Substitutions in a minibinder against NuoE

The target was NADH-quinone oxidoreductase subunit NuoE from Desulfobacterales.

Target sequence: MMLSHPDITPDMVRQIDEIIETHKNTPGAVIPVLRMSQDTVGYLPVELIDYISRGLNIARSNVYGVATFYSLFSLTPRGRHIIRACMGTACYVKGGKEVVDRISRTYGINPGETTEDRRFSLEAVRCLGACGLAPVVVVDQDTYGGVKPDRALEILEKYE

Starting binder sequence: GARRFLREQARELQEAVDSGDPERMREVGIRIMERYKRFVRENAGSEELNEEILARLIELYPALMEAMAVDTFSEEERRKMEEEMKEKLRELQ

Folding the sequences together gives this model.
């Protein structure tokens, strides 16, 4: 069966076919195949999950179950910039929810989503390892502490 | 019945994960996967595979895949995935 998706090139299909062929007789093949396919395409659109299911001869619900269970996998396009906002107890007490809510409202995305223009992906995480600086927002590799909602928007405007 | 089967598989897998031994995790995962396949095959179309049981089978499946693929992860990746898996296995027991 042919794999057709706007984000999946013929060269990517060739790579995905090779990944499937290499792993199809390996116990636990679903996870390495999903991981390597995600590395190739950038995320796991449902069309790709369906293709992997058929290529491995494994029920779609099981492949989808793995893809949705682990936070390692993403079924939505990856934005050019990844916003990681702390929703842990310390950050919540210091206003982290308000920061996440402001970002969500301004860019029209909830945690786990990516903007239509693929500028931002928003992730709400429990701990960023910098709880002493709460509320913490990380954009790509840049860490910002003590972030208030207006400041978060100012920071994000710098990321095209 | 089916609930007991699932609970027993989740417990056995949990014990293998708790051992910290990748070889044991892989071997136990393979054995449970064989039982999983046989259970599904033997109960296809029966009342044993109702919606509740199917959902639990689907929830167990990622943990089986992780255990069988344990050698393909770095230790950091394994640690992250194991945290998510241990919580689910506890819920299935």
């Amino acid at each position: 069966m042919m794999l057709s998706h706007p984000d999946i090139t013929p060269d990517m299909v060739r790579q995905i076919d090779e990944i499937i062929e290499t792993h199809k007789n390996t116990p636990g093949a679903v996870i390495p195949v999903l991981r390597m396919s995600q590395d190739t395409v950038g995320y796991l659109p449902v069309e790709l999950i369906d293709y992997i299911s058929r290529g491995l001869n494994i029920a779609r619900s099981n492949v989808y179950g793995v893809a949705t269970f682990y936070s390692l996998f993403s079924l939505t396009p990856r934005g050019r910039h990844i916003i990681r906002a702390c929703m842990g107890t310390a950050c919540y007490v210091k206003g982290g929810k308000e920061v996440v809510d402001r970002i969500s409202r301004t860019y029209g995305i909830n945690p786990g989503e990516t903007t239509e223009d693929r500028r931002f992906s928003l992730e709400a995480v429990r701990c960023l390892g910098a709880c002493g600086l709460a509320p913490v927002v990380v954009v790509d590799q840049d860490t910002y502490g003590g972030v208030k909602p207006d400041r978060a928007l100012e920071i994000l405007e710098k990321y095209e | 019945g089916a609930r007991r089967f699932l609970r027993e598989q989740a417990r056995e897998l949990q014990e293998a994960v708790d051992s910290g031994d990748p070889e044991r995790m892989r071997e136990v995962g393979i054995r449970i996967m064989e039982r999983y396949k046989r259970f599904v095959r033997e109960n296809a179309g029966s009342e044993e595979l109702n919606e509740e049981i199917l959902a639990r089978l689907i929830e167990l499946y990622p943990a089986l895949m992780e255990a069988m693929a344990v050698d393909t992860f770095s230790e950091e990746e394994r640690r992250k995935m194991e945290e998510e898996m241990k919580e689910k296995l506890r819920e299935l027991q």

All structures and effects on binding here are a model's informed guesses, and none was measured.

Round 1 made the binder substitutions M68Y and E84R, and the variant was predicted to bind more weakly than the starting design. M68, on binder helix 3, had rested against target P27 and G28. E84, on helix 4, had lain against target F69 and Y70 and hydrogen bonded to both the backbone and side chain of target S71. The variant could not be placed reliably on the target, so its contacts were unknown, and the effects of the two substitutions could not be separated. Both were dropped.

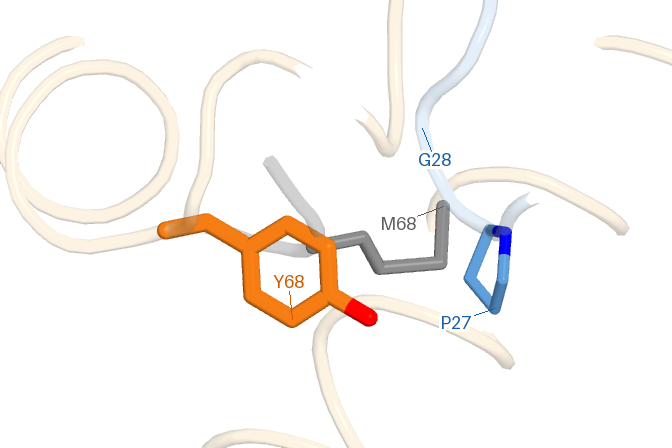
M68Y overlaid on the earlier design's pose near target P27 and G28, with the old side chain in gray, the new one in orange and target residues in blue. Throughout, dashed lines are the polar contacts of just the one model drawn; a bond that most other predictions lack is treated as absent in the text.

Round 2 paired P62A with E84R, and computed binding went down. P62, on binder helix 3, had touched target V66, F69 and Y70, with a backbone hydrogen bond to Y70. Again no trustworthy pose emerged. Arginine reverses glutamate's charge and donates hydrogen bonds instead of accepting them, so it may have been a poor partner for target S71, though this pair did not isolate it. The starting design stayed.

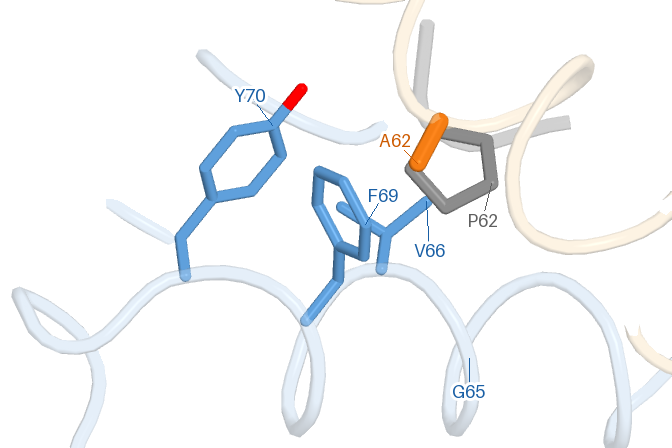
P62A with target G65, V66, F69 and Y70.

In round 3, I58H and E84Y together were predicted to destabilize the complex and were discarded. Binder I58, on helix 3, had sat against target S61. Histidine put a polar ring there, while tyrosine replaced the carboxylate facing target S71 with a bulky neutral group. Either could have hurt, and the pose was too uncertain to tell.

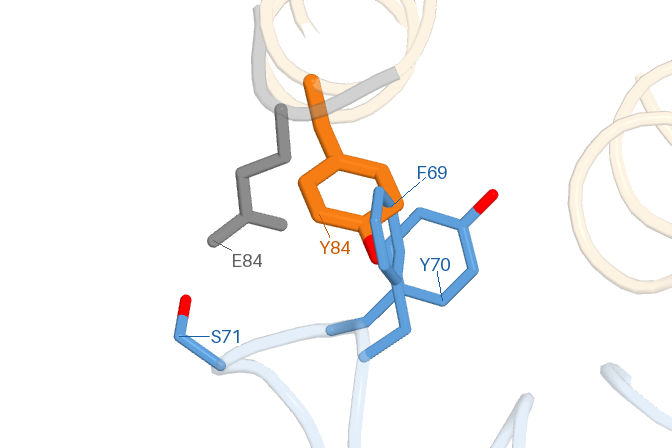
E84Y superimposed on the earlier design's pose, with target F69, Y70 and S71.

Round 4 combined F73V with E84Y, which was predicted to weaken binding. F73, in the binder loop between helices 3 and 4, had leaned on target I31, and valine offered less reach. There was no dependable pose from which to read new contacts, and neither substitution was kept.

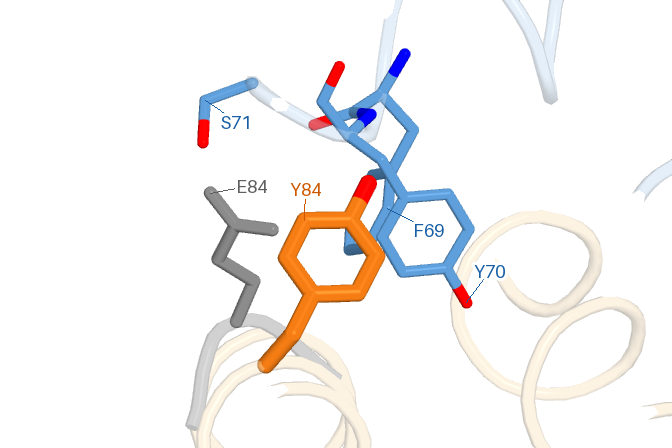
E84Y from this variant, laid onto the earlier design's pose beside target F69, Y70 and S71.

Round 5 tested E84L alone, and computed binding fell, leaving the starting design in place. This single change was enough to make the pose uncertain. Leucine can lie against aromatic rings, but its side chain cannot hydrogen bond to target S71. Since the arginine and tyrosine variants had fared similarly, the simplest inference was that the carboxylate of binder E84 helped anchor the complex at that target loop.

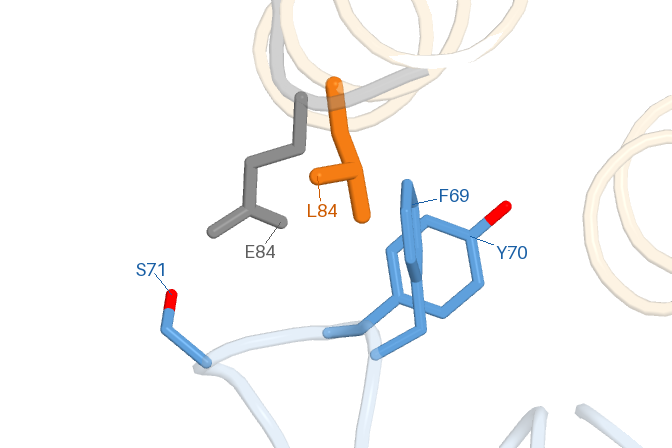
E84L placed on the earlier design's pose, with target F69, Y70 and S71.

Round 6 introduced F73L, and the variant was predicted to bind much more tightly, becoming the best design so far. Where phenylalanine had pressed against target I31, leucine only grazed target I31 and R35, while binder A69 gained a contact with I31. Perhaps removing the rigid ring let the end of helix 3 settle against the target, although these modest contact changes did not explain the size of the gain.

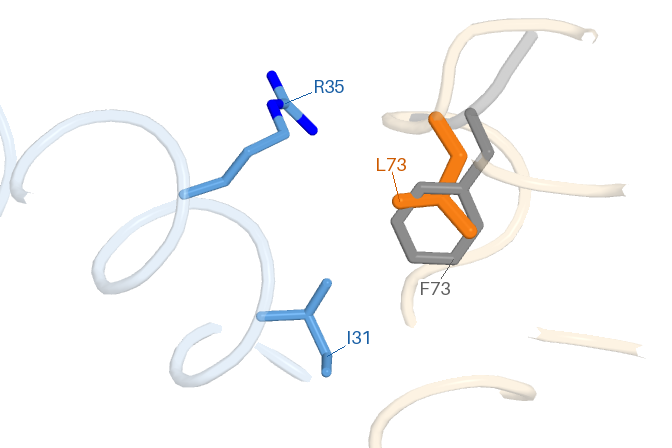
F73L with target I31 and R35.

Round 7 added E66M on binder helix 3, which was predicted to stabilize the complex and was carried forward. Glutamate had both touched and hydrogen bonded to target Y70, and methionine kept only the packing. Elsewhere, binder M65 gained a contact with target V66, and binder E84 lost its contact with target F69. A flexible nonpolar side chain probably suited the tyrosine ring, and the lost hydrogen bond may not have repaid the cost of stripping water from a charge.

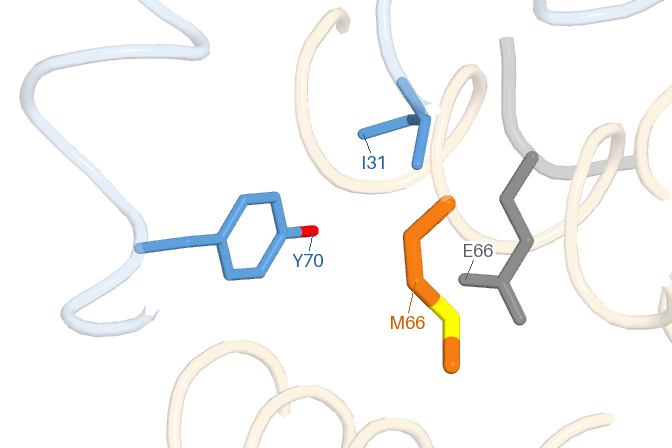
E66M with target I31 and Y70.

With M68R in round 8, computed binding dropped below that of the best design so far, so methionine stayed. Arginine still reached target P27 and G28, but binder M65 lost its contact with G28. The long, charged side chain may have sat less comfortably on this uncharged stretch of loop and nudged the neighboring helical turn.

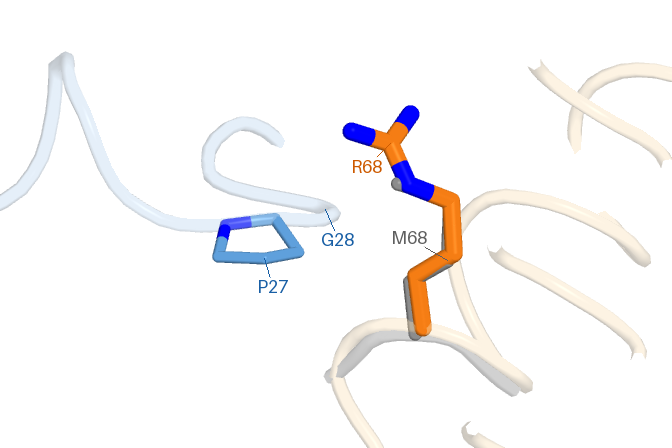
M68R with target P27 and G28.

Round 9 made I58V and M65E on binder helix 3, and the pair was predicted to tighten binding. Binder I58 had by then only brushed target N62, whereas valine rested against target S61. Binder M65 had touched target G28, V30, I31 and V66, and glutamate kept the last three while adding a hydrogen bond to the V30 backbone. Binder M66 gained a contact with target I31 as binder A69 lost its own.

Target V30 lies near the start of a helix, where backbone NH groups often lack partners and welcome a carboxylate. That could explain the gain, but neither substitution was tested alone. Both joined F73L and E66M in the best design so far.

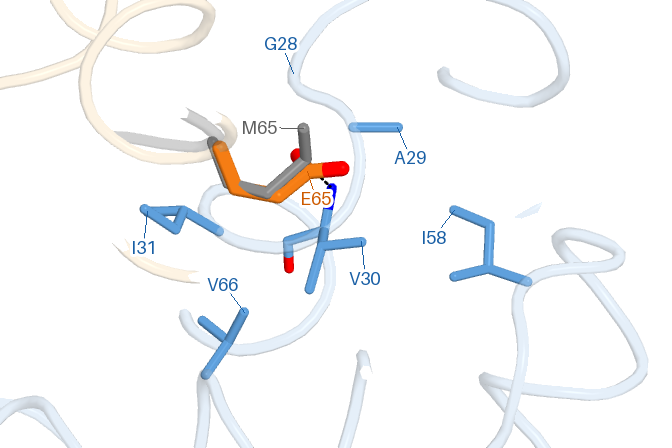
M65E with target G28, A29, V30, I31, I58 and V66.

Round 10 tried I30A with M68Q, and computed binding was about unchanged. On binder helix 2, alanine gave up isoleucine's contact with target P27. Glutamine at position 68 kept target P27 but lost G28. Meanwhile binder E65 picked up target G28 and a hydrogen bond to the target A29 backbone, and binder E77 reached target L72. Gains and losses may have cancelled, and the pair was not kept.

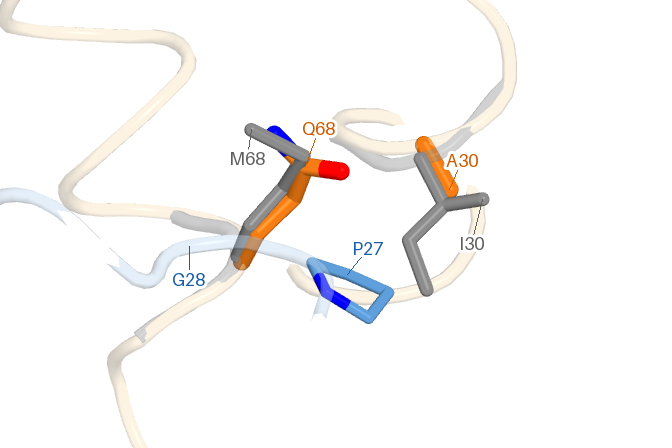
M68Q and I30A with target P27 and G28.

In round 11, I32Q was predicted to leave the complex about as stable as before, and it was not adopted. Neither side chain at this position on binder helix 2 made a lasting contact with the target, which probably explained why the change in polarity mattered so little.

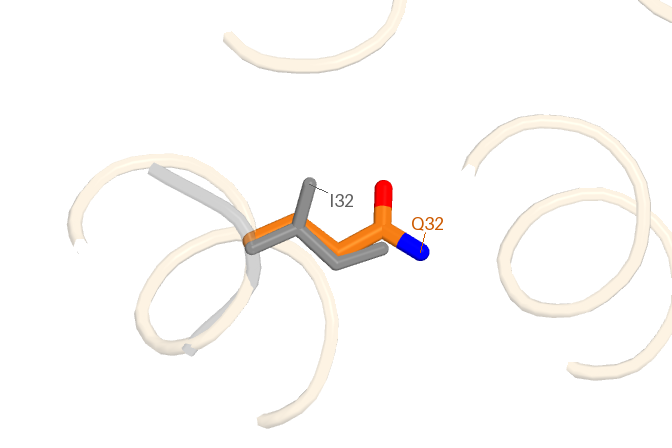
I32Q, with no target residue near enough to be drawn.

Round 12 reversed a charge on binder helix 3 with E59K, and computed binding held roughly steady. Neither glutamate nor lysine consistently touched the target, suggesting that the interface was insensitive to charge here. E59 was retained.

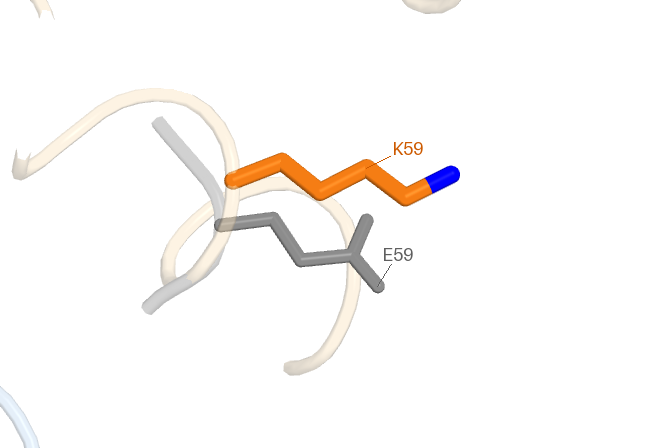
E59K, with no target residue close enough to show.

Round 13 placed M85D on binder helix 4, and the variant was predicted to bind about as tightly as the best design so far. Methionine had lain against target F69, while aspartate instead touched target Y70 and hydrogen bonded to it. This looked like an even trade of a nonpolar contact for a polar one, and M85 stayed.

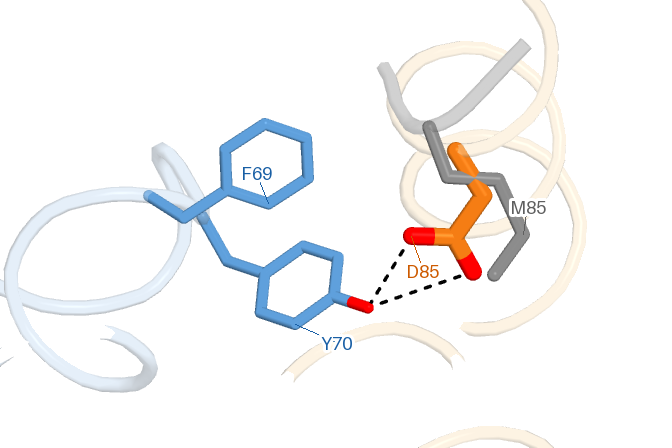
M85D with target F69 and Y70.

K80L, in round 14, made little difference to computed binding and was left out. The lysine on binder helix 4 had hydrogen bonded to target S71, which leucine scarcely reached, and binder E84 regained its contact with target F69. The lysine's bond appeared dispensable, possibly because E84 still held S71.

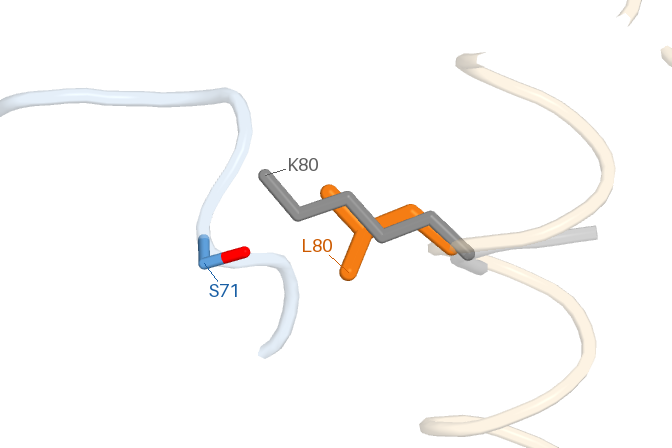
K80L with target S71.

Round 15 tested P62A alone, and the predicted stability of the complex stayed about the same, so proline was kept. Alanine preserved the contacts with target V66 and F69 and the backbone hydrogen bond to Y70, but lost the packing against Y70. Binder E59 gained a contact with target F69, and binder E65 with target G28. This tolerance pointed toward E84R as the problem in round 2, although the surrounding design had changed since then.

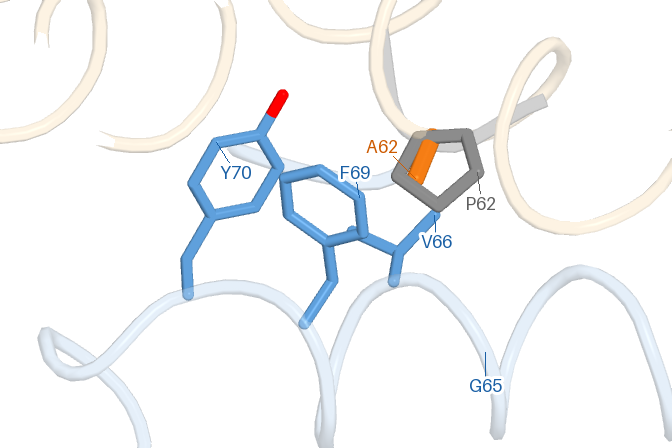
P62A beside target G65, V66, F69 and Y70.

The best design overall came from round 9 and carried I58V, M65E, E66M and F73L. It was predicted to bind far more tightly than the starting design, with a confidently modelled interface.

Final binder sequence: GARRFLREQARELQEAVDSGDPERMREVGIRIMERYKRFVRENAGSEELNEEILARLVELYPALEMAMAVDTLSEEERRKMEEEMKEKLRELQ

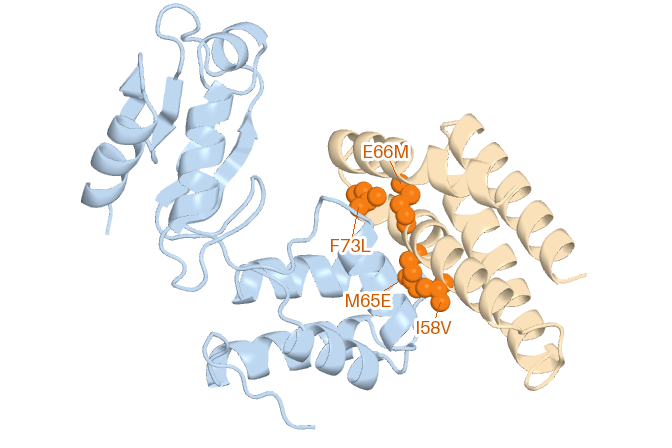
The whole final complex, with the target in pale blue, the binder in pale orange and the side chains that differ from the start as orange spheres.

Against this target, the predictions favored a largely nonpolar binder face with a few well-placed carboxylates. On helix 3, Y61 and P62 covered target V66 and its neighbors, while M68 and A69 met the target loop at P27 and G28. On helix 4, M81, M85 and K88 lay along target I31, F69 and Y70, and E77 formed a salt bridge with target R35. Of these binder residues, Y61, A69, E77, M81 and K88 were never varied, so their roles rested on modelled contacts alone.

The clearest predicted preferences in the binder were glutamate at 84 to hydrogen bond with target S71, leucine over phenylalanine at 73, and methionine over glutamate at 66 beside target Y70. Glutamate at 65, facing the target V30 backbone, was favored together with valine at 58. The predictions argued against replacing E84 or putting arginine at 68. They were largely indifferent to the substitutions tried at binder positions 32, 59, 80 and 85, to P62A alone and to I30A with M68Q, so a new hydrogen bond was not enough by itself to raise computed binding.